# Interface edits in a nanobody against a Bacillales HTH domain-containing protein

The target was an HTH domain-containing protein from Bacillales.

Target sequence: MSKNIYNEFQIKELEKNPNVLSASERSISYSPEFKLKAVTDYKNGKAPSQIFIEQGFDLDMIGKKQPQRCLKRWRDFIRKVWRGRFSYGT

Starting nanobody, numbered sequentially along the chain: QVQLQESGGGLVQAGGSLRLSCAASGRTSSIFLVGWFRQAPGKEREFVATIVVRSGGAYYTDSVKGRFTISRDNAKNTVYLQMNSLKPDDTAVYYCAAVLWDKRTRTIVRGSPYWGQGTQVTVSS

All structures and outcomes were computed predictions, with nothing measured in a laboratory.

## 1. F32E and V52F

Binder Phe32 in CDR1 rested on target Pro32 and Leu36, and binder Val52 in CDR2 met the same leucine. The F32E/V52F variant was predicted to bind less tightly than the starting design, which remained the template for further edits. No reliable pose emerged. A charge beside this nonpolar patch, crowding by the larger ring, or both may have been responsible.

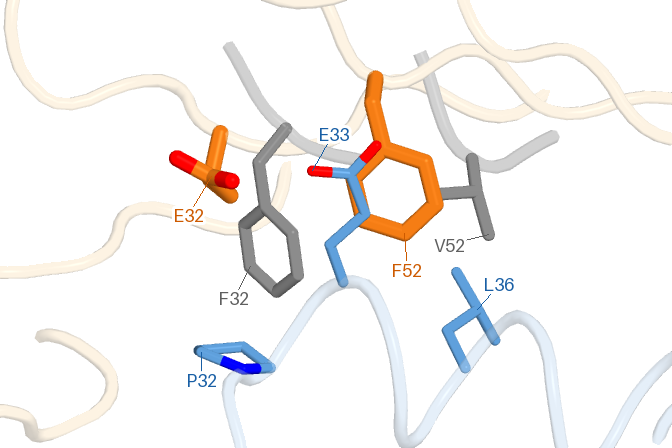
F32E and V52F near target Pro32, Glu33 and Leu36, with old side chains gray, new ones orange and target residues blue. Only one of the repeated predictions is pictured each time, with dashes for its possible hydrogen bonds; the description keeps to bonds found in a majority of the models.

## 2. F32V and T50I

F32V shrank the side chain over target Pro32 and Leu36, while T50I replaced a CDR2 threonine touching target Trp82. With both installed, the binder was expected to prove inferior to the template. The complex could not be modelled with confidence, so reduced coverage of the nonpolar patch was only one possible cause.

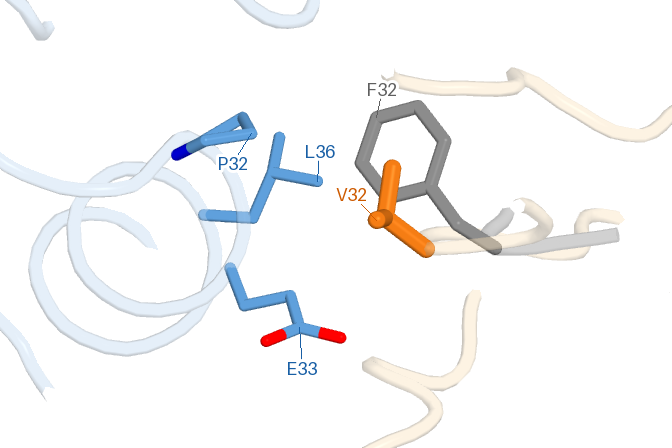
F32V near target Pro32, Glu33 and Leu36.

## 3. A97R

Binder Ala97 in CDR3 lay against target Trp82. With A97R, the target was predicted to be held about equally tightly, and the template was retained. The arginine kept that contact and hydrogen-bonded to the backbone of target Val81. The pose shifted, however, and contacts lost by binder Leu33 and Tyr59 may have offset the gains.

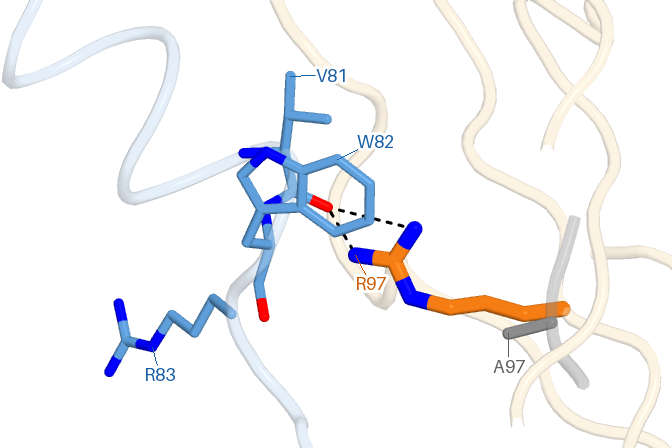
A97R near target Val81, Trp82 and Arg83.

## 4. Y59K and A98R

Binder Tyr59 in CDR2 leaned on target Lys43 and Ile78, while binder Ala98 in CDR3 grazed target Trp82. The binder bearing Y59K and A98R was modelled to stick far worse than the template. It had no dependable pose. Placing a lysine near the target lysine could have been costly, as could fitting an arginine into the space of an alanine.

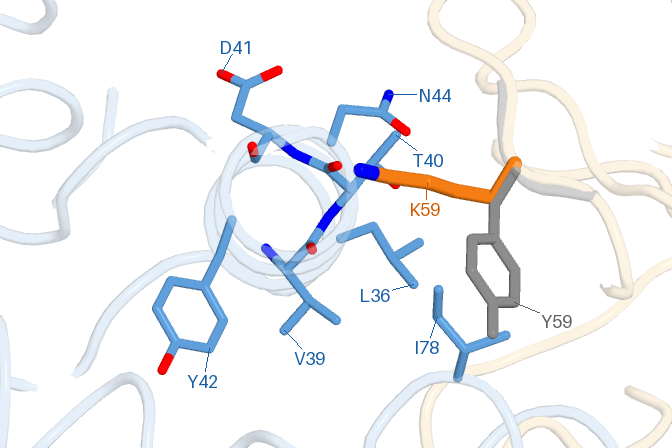
Y59K laid onto the template's pose, near target residues including Thr40, Asn44 and Ile78.

## 5. L33I and T50I

Binder Leu33 in CDR1 contacted target Leu36, Val81 and Trp82, and binder Thr50 shared the tryptophan. For L33I with T50I, the computed call was worse than the template, and the binding geometry was uncertain. Both variants containing T50I had now lost ground, suggesting a poor fit for isoleucine there, although neither isolated it.

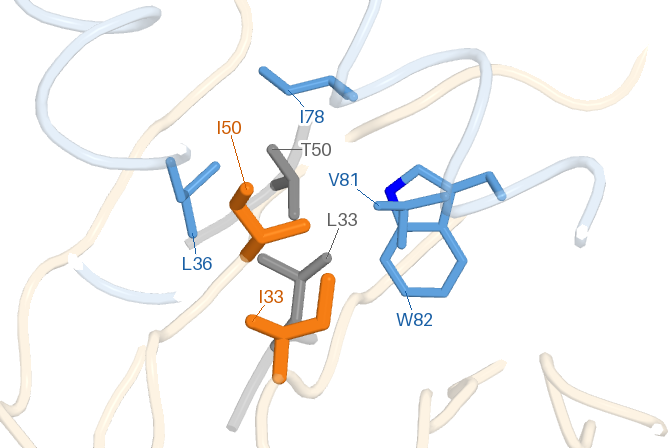
L33I and T50I near target Leu36, Ile78, Val81 and Trp82.

## 6. R54K and I108L

Binder Arg54 in CDR2 brushed target Glu33, and binder Ile108 in CDR3 sat against target Phe86. Of the template and the R54K/I108L variant, neither was predicted to be the clearly better binder, so the template stayed. The lysine made no stable target contact, while the leucine touched target Gly84 and Phe86. Both edits preserved side-chain character, which probably explained the similar result.

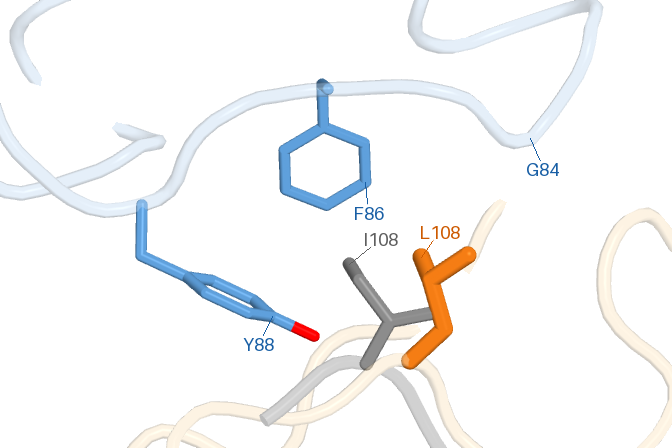
I108L near target Gly84, Phe86 and Tyr88.

## 7. T50N and W101Y

Binder Thr50 touched target Trp82, and binder Trp101 in CDR3 lay on target Pro32 and Tyr88. The T50N/W101Y variant was predicted to bind far more tightly and became the template.

The asparagine kept the contact with target Trp82 and added a hydrogen bond to it, while the tyrosine met target Pro32 and Glu33. Elsewhere, binder Ser55 reached target Lys37, and the backbone of binder Ala58 hydrogen-bonded to target Asn44. A polar partner plausibly suited the tryptophan, which can hydrogen-bond despite being largely nonpolar, but this step did not separate the two edits.

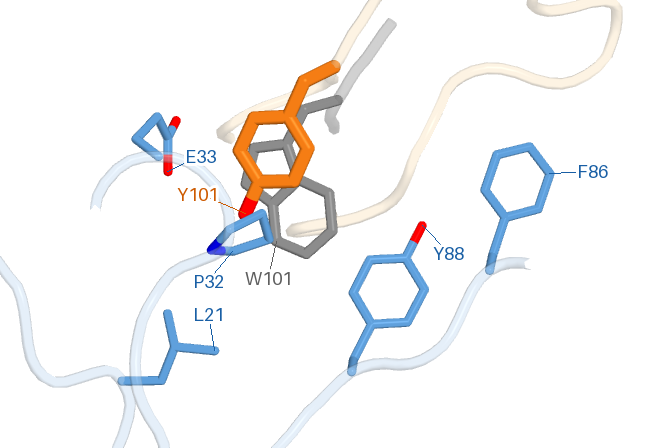
W101Y near target Leu21, Pro32, Glu33, Phe86 and Tyr88.

## 8. L33F and P113I

Binder Leu33 now contacted target Leu36 and Trp82, and binder Pro113 in CDR3 also met that tryptophan. With L33F and P113I installed, the binder was expected to prove far inferior to the template. Both positions kept their partners, and the phenylalanine added target Val81, but the pose shifted and binder Ser55 left target Lys37. Extra bulk or the loss of proline's rigidity may have disturbed the fit.

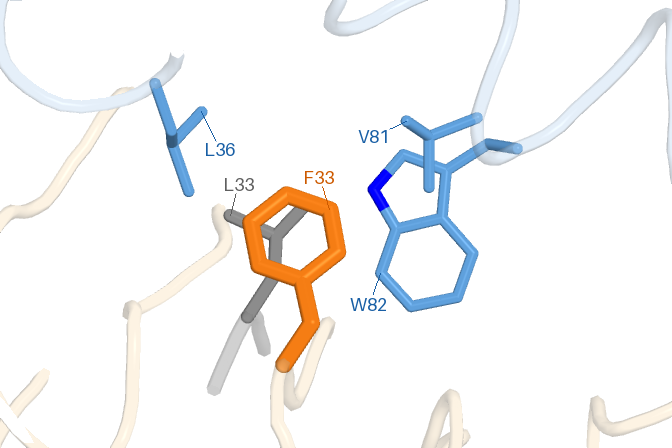
L33F near target Leu36, Val81 and Trp82.

## 9. Y59A

Y59A removed the binder ring that lay against target Lys43. Were it adopted, the target was predicted to be held far more weakly than by the template. Alanine made no lasting contact with the target. This single edit suggested that the tyrosine supplied important packing, perhaps along the lysine's hydrocarbon stem, that a methyl group could not replace.

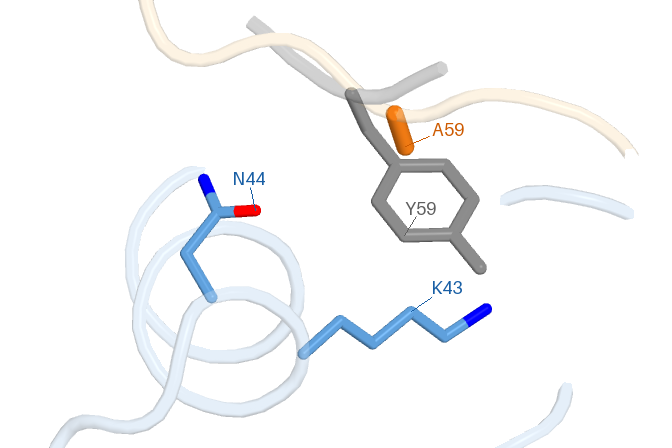
Y59A near target Lys43 and Asn44.

## 10. N50T and I108L

Binder Asn50 hydrogen-bonded to target Trp82, while binder Ile108 touched target Phe86 and bonded through its backbone to target Tyr88. The binder bearing N50T and I108L was modelled to stick far worse than the template.

The threonine touched the tryptophan without a hydrogen bond, and the leucine met target Gly84 and Phe86 without the backbone bond. The contacts with target Lys37 and Asn44 gained in step 7 also disappeared. Because I108L had been tolerated in step 6, losing the asparagine was the likelier cause.

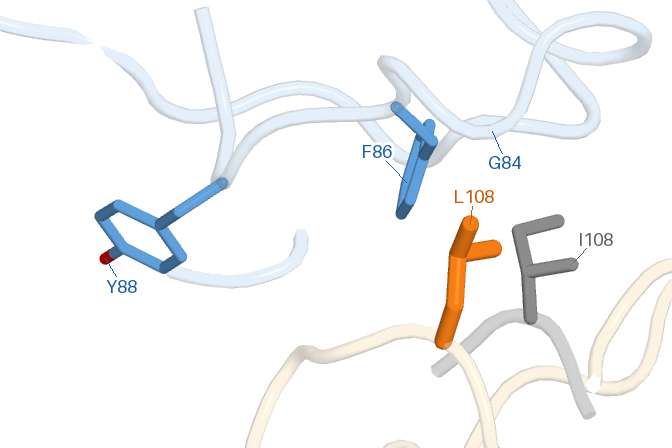
I108L near target Gly84, Phe86 and Tyr88.

## 11. R106I

Binder Arg106 in CDR3 lay against target Leu21 and hydrogen-bonded to its backbone. For R106I, the computed call was better, and the edit entered the template. The isoleucine nestled among target Leu21, Pro32 and Tyr88, while binder Phe32 and Tyr101 gained contacts. Nonpolar packing in this cluster apparently outweighed the loss of both the arginine's hydrogen bond and the bond from binder Ile108 to target Tyr88.

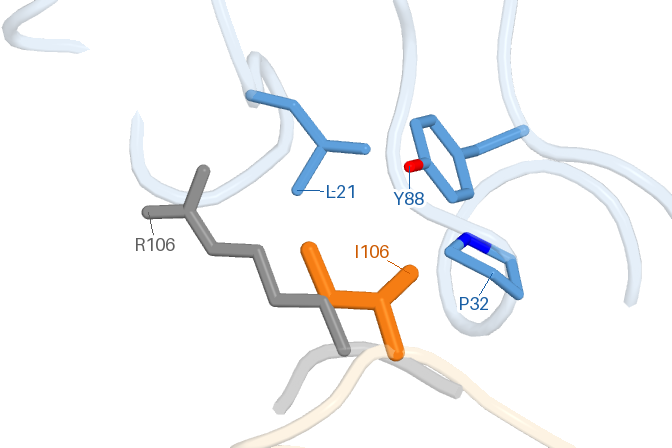
R106I near target Leu21, Pro32 and Tyr88.

## 12. L33R and A98K

Binder Leu33 rested on target Leu36 and Trp82, and binder Ala98 only skimmed the latter. Of the template and the L33R/A98K variant, the better predicted binder was the template, by a wide margin. The variant could not be placed reliably. Long, positively charged side chains were probably hard to accommodate beside this nonpolar surface.

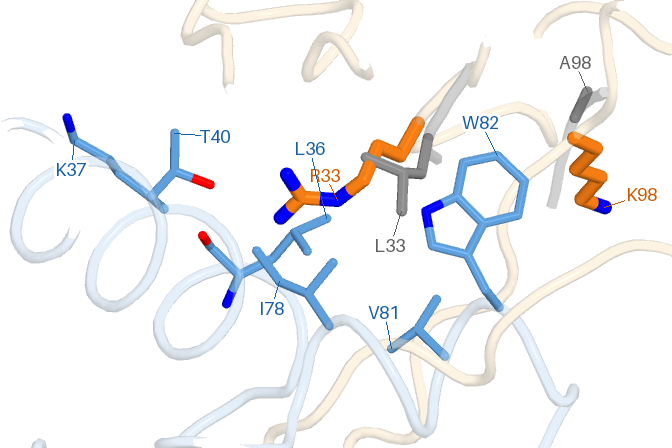
L33R and A98K laid onto the template's pose, near target residues including Leu36, Lys37, Val81 and Trp82.

## 13. L33Y and I108V

Binder Leu33 touched target Leu36 and Trp82, while binder Ile108 now spanned target Val81, Gly84, Arg85 and Phe86. The L33Y/I108V variant was predicted to bind far less tightly than the template.

The tyrosine kept the leucine's partners, but the valine touched only target Phe77 and Phe86, and binder Asn50 lost its hydrogen bond to target Trp82. Crowding near the tryptophan or thinner coverage of the target loop could each have contributed.

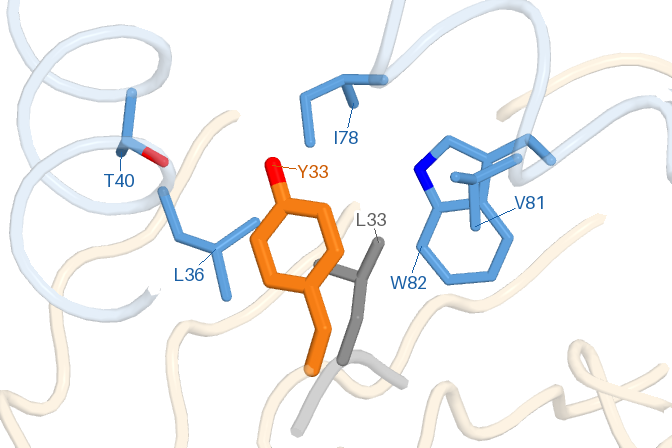
L33Y near target Leu36, Thr40, Ile78, Val81 and Trp82.

## 14. S55D and I108L

Binder Ser55 in CDR2 touched target Lys37, and binder Ile108 covered target Val81 and the loop from Gly84 to Phe86. With S55D and I108L installed, the binder was expected to prove superior, and both edits joined the template.

The aspartate formed a salt bridge with target Lys37, despite lying near the like charge of target Asp41. The leucine kept the loop contacts but released target Val81, and binder Arg54 gained hydrogen bonds to target Asn19 and Gln55. Charge pairing was a plausible source of the gain, although neither edit was tested alone.

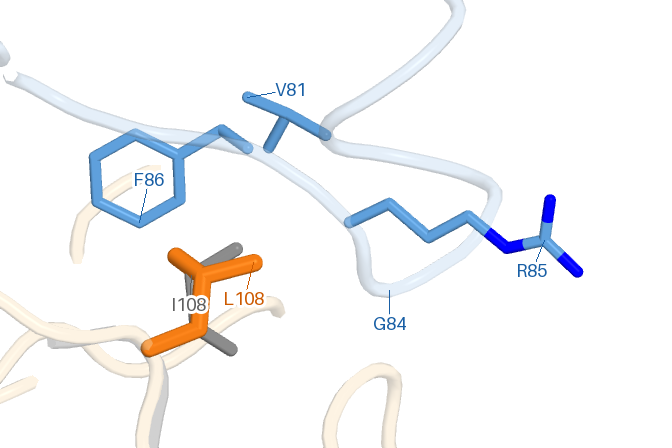
I108L near target Val81, Gly84, Arg85 and Phe86.

## 15. N50G

N50G removed the binder side chain that both touched and hydrogen-bonded to target Trp82. Were it adopted, the target was predicted to be held more weakly than by the template. Glycine made no persistent contact, the pose shifted, and binder Val52 left target Leu36 and Thr40. The asparagine therefore appeared to help position CDR2 as well as engage the tryptophan.

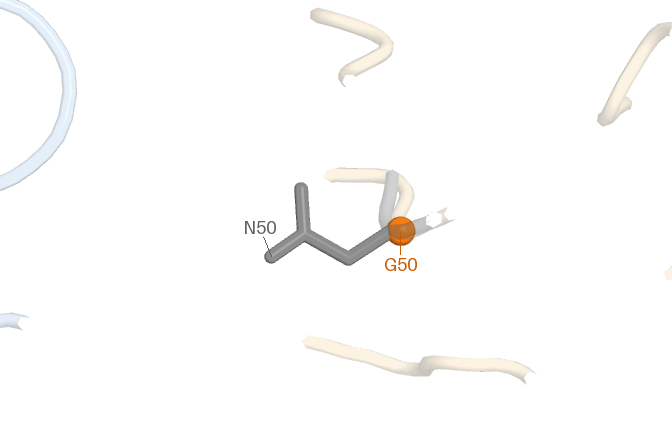
N50G with the template laid onto the new pose and no target residue close enough to be drawn.

## 16. Y59K and T107V

Binder Tyr59 leaned on target Lys43, and binder Thr107 in CDR3 made marginal contact with target Phe86. The binder bearing Y59K and T107V was modelled to stick far worse than the template. No trustworthy pose was obtained. Together with steps 4 and 9, this pointed to loss of the tyrosine, although T107V could not be excluded.

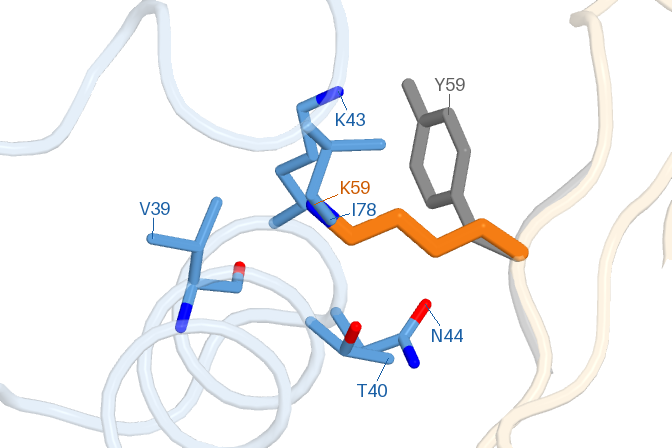
Y59K laid onto the template's pose, near target Val39, Thr40, Lys43, Asn44 and Ile78.

## 17. F32V and G35M

In CDR1, binder Phe32 covered target Pro32, Glu33 and Leu36, while binder Gly35 scarcely reached target Trp82. For F32V with G35M, the computed call was worse than the template.

The valine retained only target Glu33, and the methionine met target Val81. In the shifted pose, binder Leu33 and Asn50 no longer packed against target Trp82. The smaller valine may have left the patch underfilled, or the methionine may have displaced its neighbours.

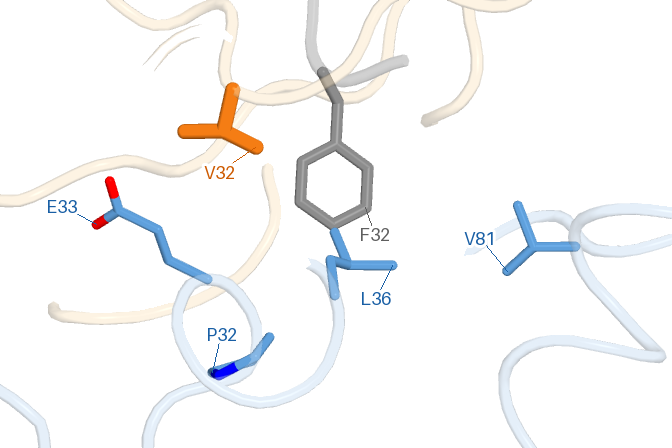
F32V near target Pro32, Glu33, Leu36 and Val81.

## 18. V52S

Binder Val52 sat against target Leu36 and Thr40. Of the template and the V52S variant, the template was predicted to be much the better binder. The serine only grazed target Leu36, the pose moved, and binder Arg54 lost its hydrogen bonds to target Asn19 and Gln55. A small polar side chain apparently could not seat CDR2 on this helix as valine had.

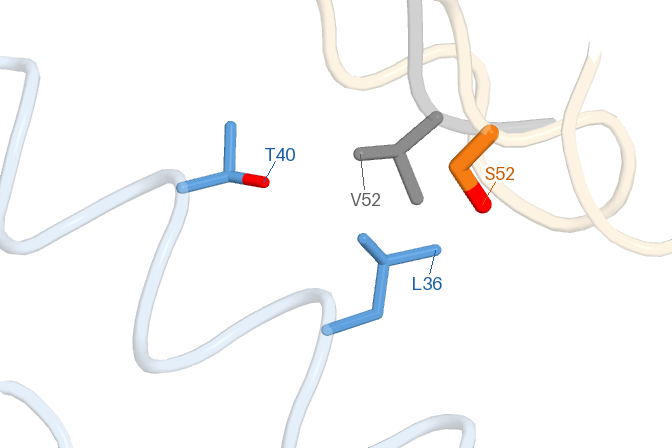
V52S near target Leu36 and Thr40.

## Final design and predicted preferences

The best design was the template from step 14, carrying T50N, S55D, W101Y, R106I and I108L. It was predicted to bind far better than the starting nanobody, with a confidently modelled interface.

Final sequence: QVQLQESGGGLVQAGGSLRLSCAASGRTSSIFLVGWFRQAPGKEREFVANIVVRDGGAYYTDSVKGRFTISRDNAKNTVYLQMNSLKPDDTAVYYCAAVLYDKRTITLVRGSPYWGQGTQVTVSS

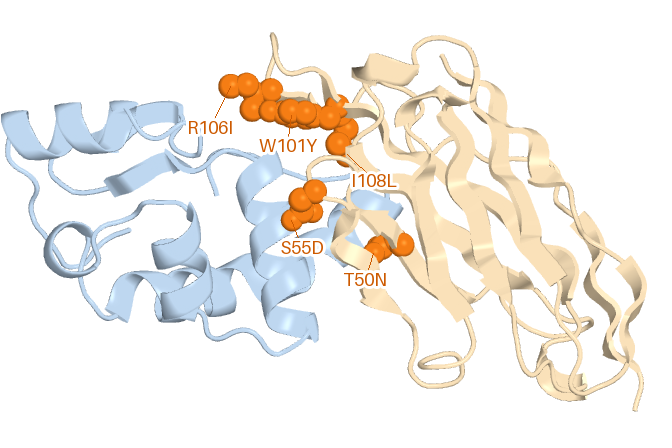
The final complex, with the target pale blue, the binder pale orange and side chains that differ from the start as orange spheres.

The predictions favored surrounding target Trp82 with nonpolar binder residues (Leu33, framework Phe37, Ala97, Val99 and Pro113) and a hydrogen-bonding Asn50. Along the target helix from Pro32 to Asn44, they favored aromatic side chains at binder positions 32, 59 and 101, a compact nonpolar one at 52, and probably an acid at 55 facing target Lys37. Aliphatic side chains suited binder position 106, against target Leu21, Pro32 and Tyr88, and binder position 108, against the target loop around Phe86. Single edits directly supported the choices at binder positions 50, 52, 59 and 106, whereas the rest relied on paired edits or modelled contacts.

The predictions disfavored trimming binder Asn50, Val52 or Tyr59. Variants that replaced binder Phe32 or Leu33, or placed a long positive side chain at binder position 98, also consistently fared worse, although each carried a second edit.